# Reading a Nanobody Interface, One Trial at a Time

## The starting design and how it sits

The target is Mini-circle protein from Actinomycetes; the sequence here may be one domain of it. The binder is a nanobody, a single antibody domain that usually grips with three loops, CDR1, CDR2 and CDR3. Its residues are numbered straight along the chain, not by an antibody scheme.

Target sequence: MPDNQIRNGTERLIIENLLDHNREALIETVRGLTEAQARRRLVASLTTPISLIKHAAGAERIWFQRFWAGLEESECDGYSRRDEGTFTVTDDESLADVIAEFQRASQKSREIAAGFDLDDTKDNPREGTVSMRWTLLAMIQEFARHAGHGDILREQIDRPTPRNPHAEMEAPGPAT

Starting binder sequence: EVQLVESGGGLVQAGGSLRLSCVASGIITNKNPLAWYRQPPGNERDWVATIIASLTVYADSVKGRFTVSRDNAKNTLYLQMNSLEPEDTATYYCWDRTRNIWGQGTLVTVSS

Here is the predicted structure of the unmutated complex.
Amino acid sequence: MPDNQIRNGTERLIIENLLDHNREALIETVRGLTEAQARRRLVASLTTPISLIKHAAGAERIWFQRFWAGLEESECDGYSRRDEGTFTVTDDESLADVIAEFQRASQKSREIAAGFDLDDTKDNPREGTVSMRWTLLAMIQEFARHAGHGDILREQIDRPTPRNPHAEMEAPGPAT
Amino acid sequence: EVQLVESGGGLVQAGGSLRLSCVASGIITNKNPLAWYRQPPGNERDWVATIIASLTVYADSVKGRFTVSRDNAKNTLYLQMNSLEPEDTATYYCWDRTRNIWGQGTLVTVSS
Repeated sequence: MPDNQIRNGTERLIIENLLDHNREALIETVRGLTEAQARRRLVASLTTPISLIKHAAGAERIWFQRFWAGLEESECDGYSRRDEGTFTVTDDESLADVIAEFQRASQKSREIAAGFDLDDTKDNPREGTVSMRWTLLAMIQEFARHAGHGDILREQIDRPTPRNPHAEMEAPGPAT
Repeated sequence: EVQLVESGGGLVQAGGSLRLSCVASGIITNKNPLAWYRQPPGNERDWVATIIASLTVYADSVKGRFTVSRDNAKNTLYLQMNSLEPEDTATYYCWDRTRNIWGQGTLVTVSS
């Protein structure tokens, strides 16, 4: 089966493959959107399709570059503060730019993680003592959740559900 | 009590190359963030490059000209400096960020 999923193997191989699968799932939620579609405000929060991808890049930097690698903000390849700034996308950043930023941050995470064993631990000011194993699993959890958010936003963009009978009559479906 | 000792500095003409070494007296691993800093005469120390695991990151002023690497079997950190400019003149220090230990530095002078 050419889906590249690893369902049998070492624990680490399965965890890292599943994390990569969820990184791709996030990107898939925005694939083919226009710049306007990617920025649509479809919910009350600041969440948009593109901001979810931007936020994922920030999460990669916060956990792997700042925490595990110990890099300072100035050494990171982008925004790395734990605040609302991880959702910020400027007018100068295209959707392609933000996807590339996330992919670059993900690749640096792979490089950093490869230097640690799953049972290695570090003390985190907010979470207490955490392992590399826990970090990888937490990233799977976060990206899967956000991919689900992105899927719902994508559904609203791709196939808006009419609530007005007039709008439904103006665009009859198949076979009327 | 890990100590870091830099070497390889010296006088070089602009456009030239130097390779700096930083030898640790204890074990370094891919889990240790190791960095190069430099202090130009009369100025503060500036960050140059960091290596952690297989990741390398560089200050904008040296990207494309400098390469950081490590040989864990020799407990040695390297900085390959190419296309040197007079503005690269400084004392170069290595830093083990985890242990917060600095080397004593090696002087690089780039002449016009």

Structures and binding outcomes here all come from computation; nobody has measured them.

In the starting model, the binder's CDR1 residue K31 lies against the target's F116 and forms salt bridges with D117 and D120. In CDR2, T50 touches the target's L71 and hydrogen-bonds to E75, I52 rests on A69, A53 meets I112, and L55 covers K108 and I112. The framework residue W47 stacks against E75 and hydrogen-bonds to it. From CDR3, R97 forms a salt bridge with E75 and hydrogen-bonds to the backbone of G70.

So the target offers acidic spots at both ends, E75 and the D117/D120 pair, with a more greasy stretch between. Each trial alters the parent sequence, meaning the best design so far. A variant predicted to bind better becomes the new parent; otherwise the parent stays.

## The K31 corner and its neighbors

Q: Trial 1. Suppose K31L and T50K were introduced into the binder together. What would happen to its binding?

A: It would probably weaken, by a large margin, so the parent sequence stays. K31 had paired its positive charge with the target's D117 and D120, while T50 touched L71 and E75. With both changes, the model finds no placement it trusts. A likely reason is that leucine, being uncharged, cannot replace those salt bridges. T50K may also contribute; the pair cannot separate them.

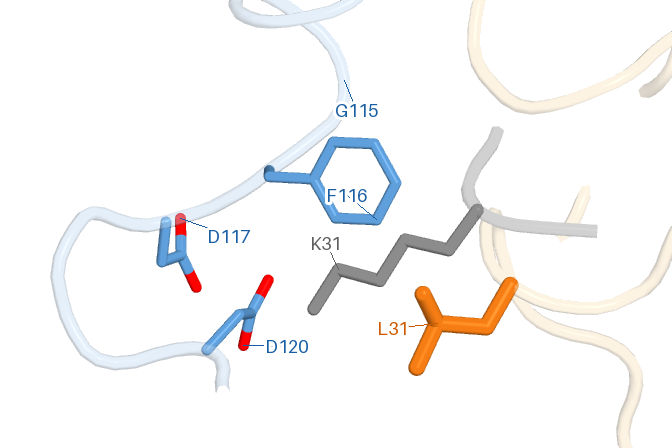
K31L in close-up, with the old side chain gray, the new one orange, and the target's G115, F116, D117 and D120 blue. Only one of the repeated predictions is pictured each time, with dashes for its possible hydrogen bonds; the description keeps to bonds found in a majority of the models.

Q: Trial 2. What happens to binding in the K31L, I52Y variant?

A: It likely goes down, again by a lot, and the parent is unchanged. K31L removes the same charge facing D117 and D120. I52 had rested on the target's small A69, and tyrosine is much bulkier and carries a polar hydroxyl. No dependable pose emerges, so the new contacts are unknown. Lost charge and added bulk are both plausible causes, but neither is isolated.

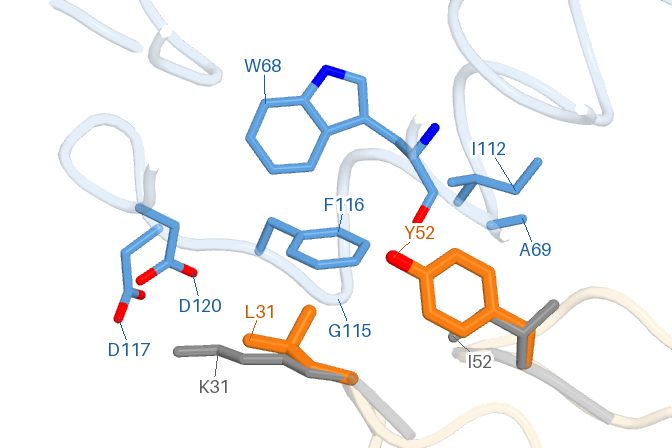
K31L and I52Y laid onto the earlier design's pose, near the target's A69, I112, F116, D117 and D120.

Q: Trial 3. Would N30L and K31L hurt how this binder sticks to the target?

A: Yes, the pair is predicted to hurt badly, and the parent is kept. N30 had no steady contact with the target, whereas its neighbor K31 held F116, D117 and D120. The prediction for the variant is too uncertain to read contacts from. The lost lysine charge is the simpler suspect, though swapping polar N30 for greasy leucine could matter too.

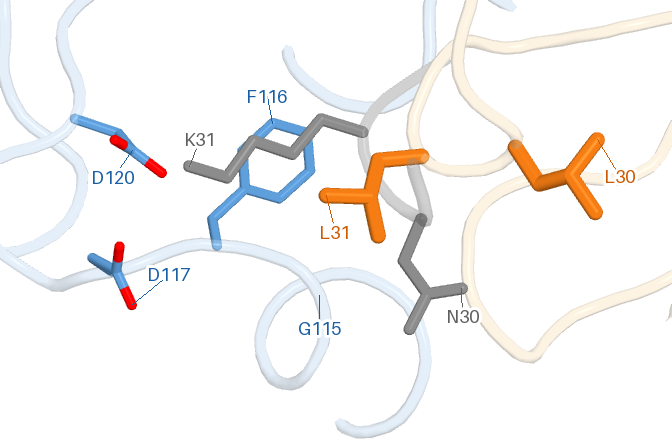
N30L and K31L laid onto the earlier design's pose, near the target's G115, F116, D117 and D120.

Q: Trial 4. Suppose the binder took on K31V and L55M. What would happen to its binding?

A: It would probably weaken severely, leaving the parent as it was. Valine, like leucine, has no charge to offer D117 and D120. L55 had covered the target's K108 and I112; methionine is also hydrophobic but more flexible. The modelled complex loses its definition, and the loss of charge at 31 is a reasonable inference, with L55M not cleared.

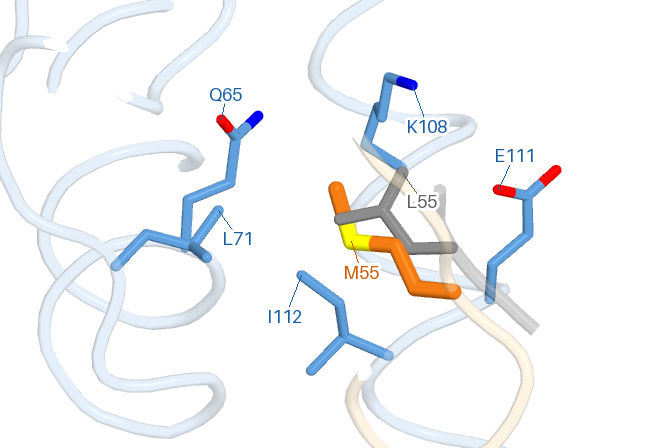
L55M in close-up, with the target's Q65, L71, K108, E111 and I112.

## Where the first two loops meet the target

Q: Trial 5. What happens to binding in the P33N, I52V variant?

A: It likely goes up, a plain gain, so N33 and V52 enter the parent sequence. P33 had made only slight contact with the target's A69. The side chain of N33 now hydrogen-bonds to the backbone of A69 and G70, while V52 still rests on A69. Elsewhere, T50 loses its hydrogen bond to E75, and R97 loses the one to G70's backbone. Asparagine's polar side chain can make bonds that proline's cannot, which may help outweigh those losses, but I52V came along and shares any credit.

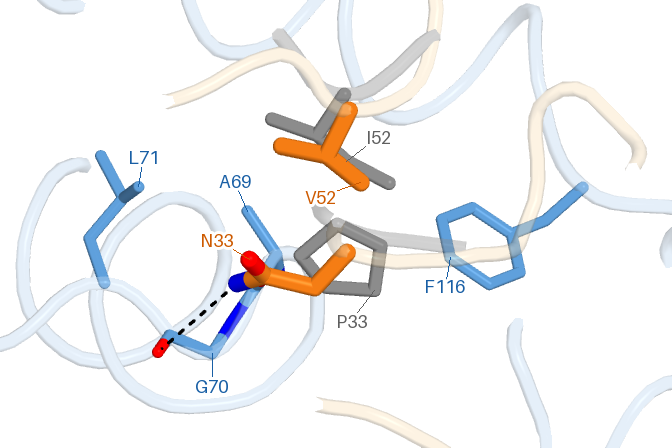
P33N and I52V in close-up, with the target's A69, G70, L71 and F116.

Q: Trial 6. Would K31R and V57L hurt how this binder sticks to the target?

A: Yes, the prediction is a large loss, and the parent stays. Arginine keeps the positive charge that faced D117 and D120, and leucine keeps V57 greasy where it had touched E75. Even so, the model cannot settle on a pose. Both new side chains are larger, so fit may be the trouble, but the contacts do not show which change matters.

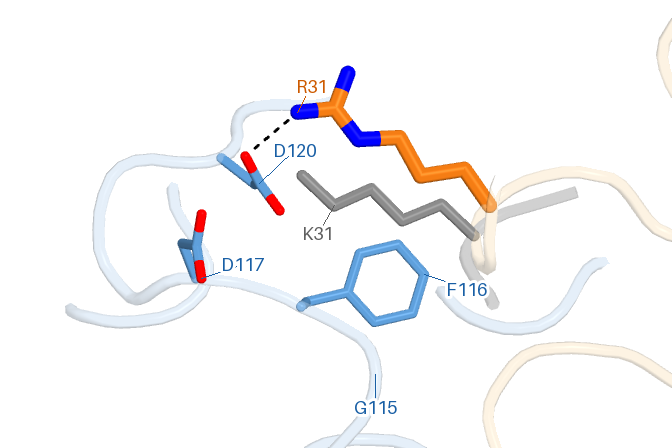
K31R in close-up, with the target's G115, F116, D117 and D120.

Q: Trial 7. Suppose N33I and R97N were introduced into the binder. What would happen to its binding?

A: It would probably weaken greatly, so the parent is retained. N33 had hydrogen-bonded to the backbone of the target's A69 and G70, and R97 had held E75 through a salt bridge. Isoleucine's side chain cannot hydrogen-bond, and asparagine has no charge. Losing both abilities at once plausibly explains why no reliable pose is found, without telling us which loss weighs more.

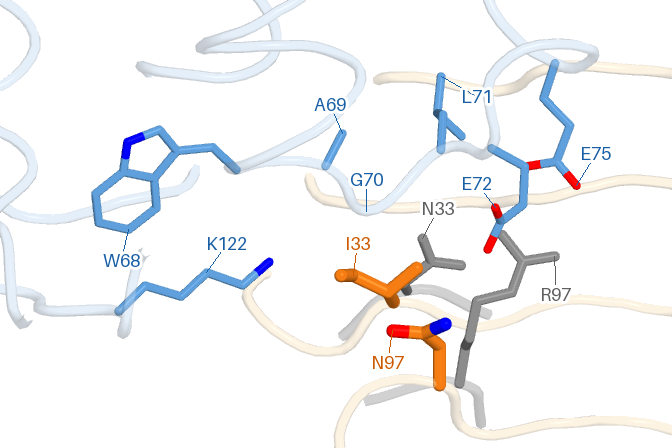
N33I and R97N in close-up, with the target's A69, G70, L71, E72 and E75 among the residues drawn.

Q: Trial 8. What happens to binding in the V52I, A53G variant?

A: It likely goes down, and far down, so the parent holds. V52 had sat against the target's A69, and A53 against I112. Isoleucine is the starting residue at 52, so it is not unworkable there in every background. Glycine, however, has no side chain to offer I112. That makes A53G a reasonable suspect for the lost pose, though the pairing leaves it unproven.

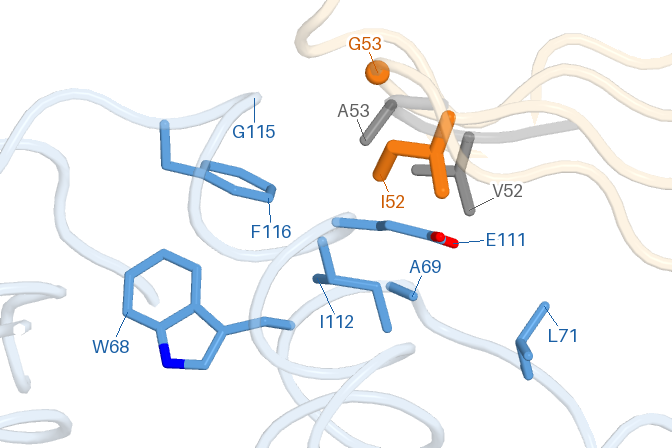
V52I and A53G in close-up, with the target's A69, I112, G115 and F116 among the residues drawn.

Q: Trial 9. Would N33Y and V57M hurt how this binder sticks to the target?

A: Yes, they are predicted to hurt badly, and N33 and V57 remain in the parent. N33 had bonded to the backbone of A69 and G70, while V57 had lain against E75. Tyrosine can also hydrogen-bond, but it is far larger than asparagine, and methionine is longer than valine. Crowding is a fair inference for the unsettled pose, with neither change singled out.

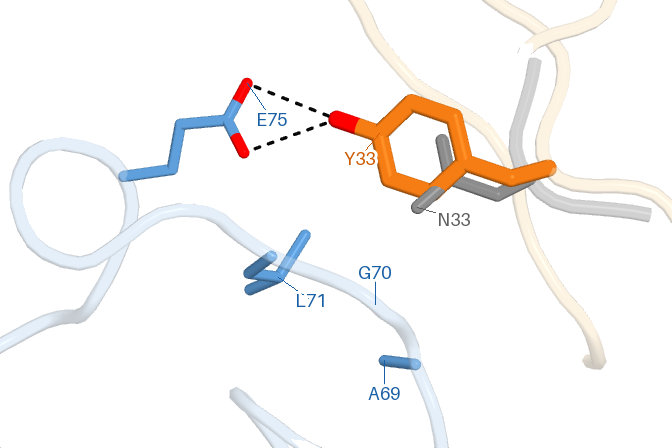
N33Y in close-up, with the target's A69, G70, L71 and E75.

## Around E75 and along the second loop

Q: Trial 10. Suppose T50R and R97L were introduced together. What would happen to binding?

A: It would probably weaken by a wide margin, and the parent is unchanged. T50 had touched the target's L71, and R97 had paired with E75. The variant puts a positive charge at 50 while removing the one at 97, and the model no longer gives a trustworthy complex. It seems that a charge at 50 does not simply stand in for R97, although bulk at 50 may also be at fault.

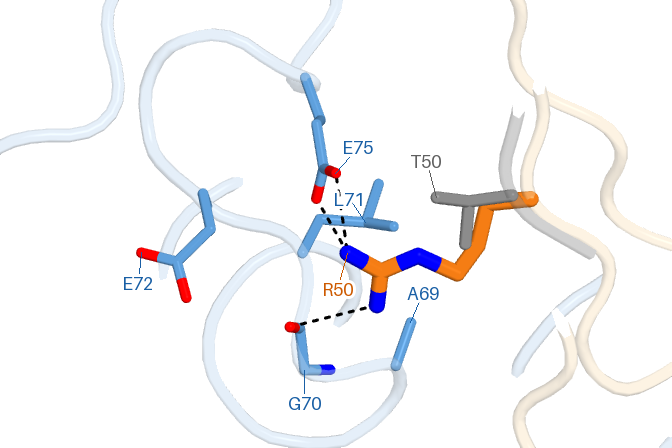
T50R in close-up, with the target's A69, G70, L71, E72 and E75.

Q: Trial 11. What happens to binding in the S54G, L55S variant?

A: It likely goes down sharply, so the parent stays. S54 had only a marginal contact with the target's E111, while L55 covered K108 and I112. Serine is smaller and more polar than leucine, so it offers I112 much less greasy surface. That probably contributes to the loss of a clear pose, but S54G, which can loosen the loop, cannot be excluded.

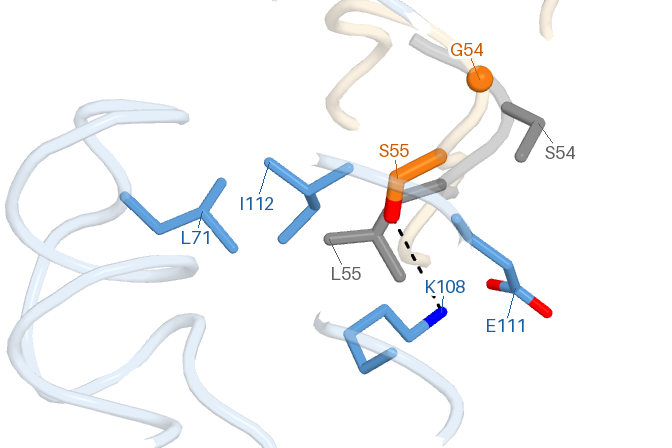
S54G and L55S in close-up, with the target's L71, K108, E111 and I112.

Q: Trial 12. Would V57P and R97L hurt how this binder sticks to the target?

A: Yes, heavily, according to the prediction, and the parent remains. Both V57 and R97 had met the target's E75, V57 by contact and R97 by salt bridge. Leucine cannot form that charged pair, and proline is rigid enough to reshape a loop. Either could explain why the predicted arrangement falls apart, and this pair does not choose between them.

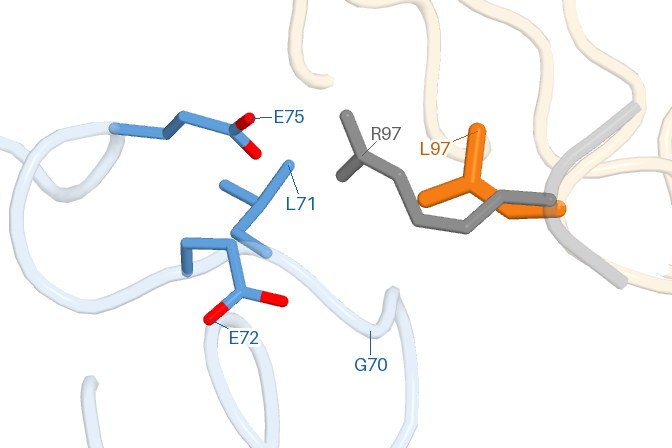
R97L laid onto the earlier design's pose, near the target's G70, L71, E72 and E75.

Q: Trial 13. Suppose A53V and L55I were introduced into the binder. What would happen to its binding?

A: It would likely improve plainly, and V53 and I55 join the parent. A53 had touched only I112; V53 reaches I112, G115 and F116. I55 keeps the contacts L55 had with K108 and I112. Meanwhile, T50 regains its hydrogen bond to E75 but gives up L71. The larger greasy side chain at 53 probably helps by covering more of the target, though L55I may share the credit.

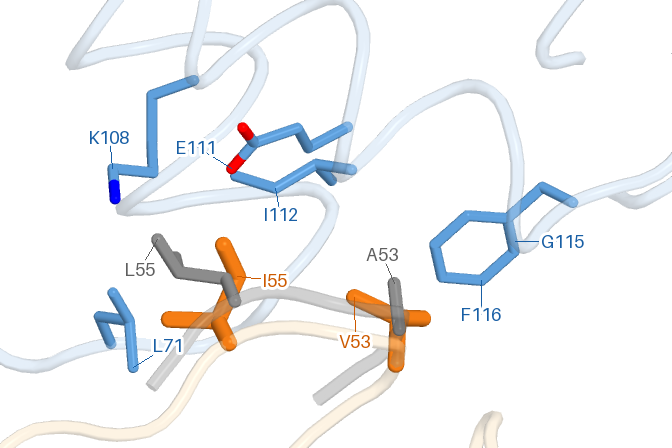
A53V and L55I in close-up, with the target's K108, E111, I112, G115 and F116 among the residues drawn.

Q: Trial 14. What happens to binding in the I55G, V57H variant?

A: It likely goes down, with a large loss, so the parent keeps I55 and V57. I55 had covered K108 and I112, and V57 had touched L71 and E75. Glycine removes the side chain at 55, and histidine puts a more polar ring at 57. Less hydrophobic cover is a sensible reason for the missing pose, but the two changes remain entangled.

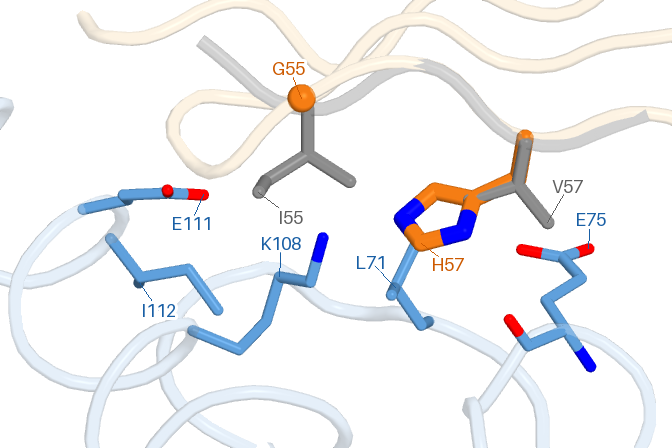
I55G and V57H laid onto the earlier design's pose, near the target's L71, E75, K108, E111 and I112.

Q: Trial 15. Would N32D and T50V hurt how this binder sticks to the target?

A: No, they should help, actually: the predicted gain is plain, and D32 and V50 join the parent. Position 32 has no steady target contact before or after. At 50, the hydrogen bond from threonine to E75 gives way to simple contact between valine and E75. The contacts do not explain the gain. They suggest only that this hydrogen bond is dispensable.

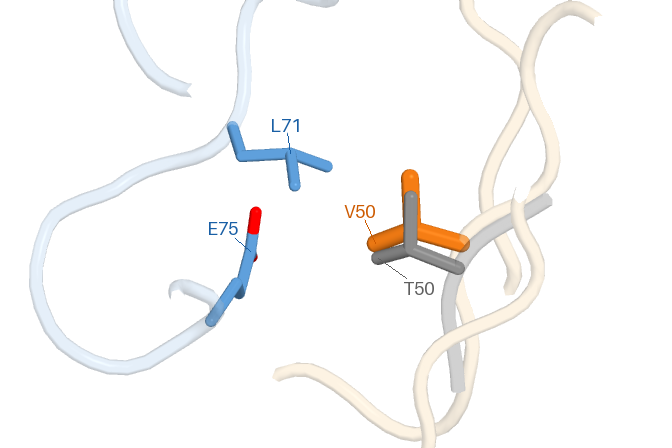
T50V in close-up, with the target's L71 and E75.

Q: Trial 16. Suppose S54H and I55V were introduced into the binder. What would happen to its binding?

A: It would probably weaken plainly, though here the model still yields a readable pose. The parent stays. H54 makes no steady contact, where S54 had a marginal one with E111. V55 keeps I112 and gains E111 but loses K108, and V50 lets go of E75. Valine is slightly smaller than isoleucine, which may explain the reduced reach, but S54H could also disturb the loop.

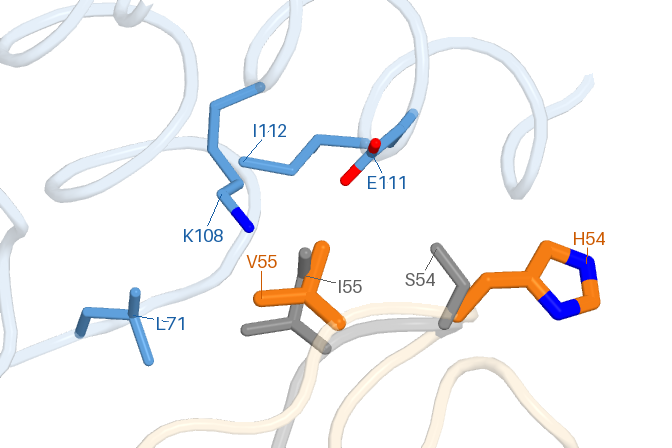
S54H and I55V in close-up, with the target's L71, K108, E111 and I112.

## The final design

The overall best is the parent sequence after trial 15. It carries N32D, P33N, T50V, I52V, A53V and L55I, and its predicted binding is far better than the start's.

Final binder sequence: EVQLVESGGGLVQAGGSLRLSCVASGIITNKDNLAWYRQPPGNERDWVAVIVVSITVYADSVKGRFTVSRDNAKNTLYLQMNSLEPEDTATYYCWDRTRNIWGQGTLVTVSS

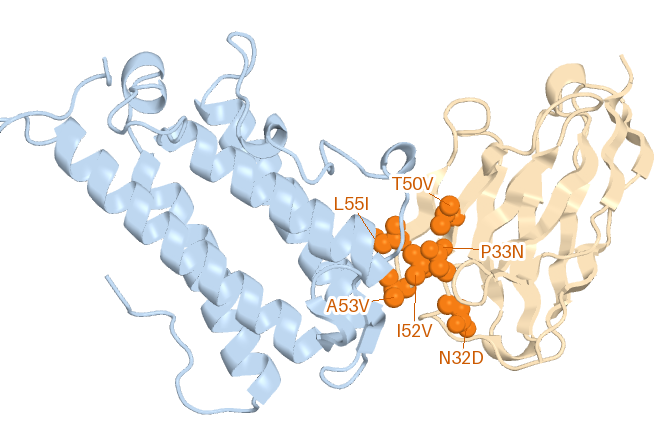
The whole final complex, with the target pale blue, the binder pale orange, and the side chains that differ from the start shown as orange spheres.

## What this target wants from a binder

The predictions favor a positive charge at each end of the interface. At one end, lysine at 31 faces D117 and D120 beside F116. Leucine, valine and even arginine there all came with large predicted losses, always alongside another change, so keeping lysine is the cautious choice. At the other end, R97 pairs with E75, and both asparagine and leucine appeared only in losing pairs.

Between them, the predictions favor compact, greasy side chains in CDR2. Valine at 50 and 52 belongs to the best design, while lysine or arginine at 50 and tyrosine at 52 came with heavy losses. At 53, valine covers I112, G115 and F116; glycine looks like a poor choice. At 55, isoleucine suits K108 and I112, and glycine, serine, methionine and valine all sat in weaker variants. V57 touches L71 and E75, and no replacement tried there came out ahead.

N33 adds a polar touch, hydrogen-bonding to the backbone of A69 and G70; isoleucine and tyrosine are best avoided there. W47 was never changed, but its steady contact with E75 argues for leaving it alone. Since every trial joined two changes, these preferences are guides, and single changes would be needed to test each one.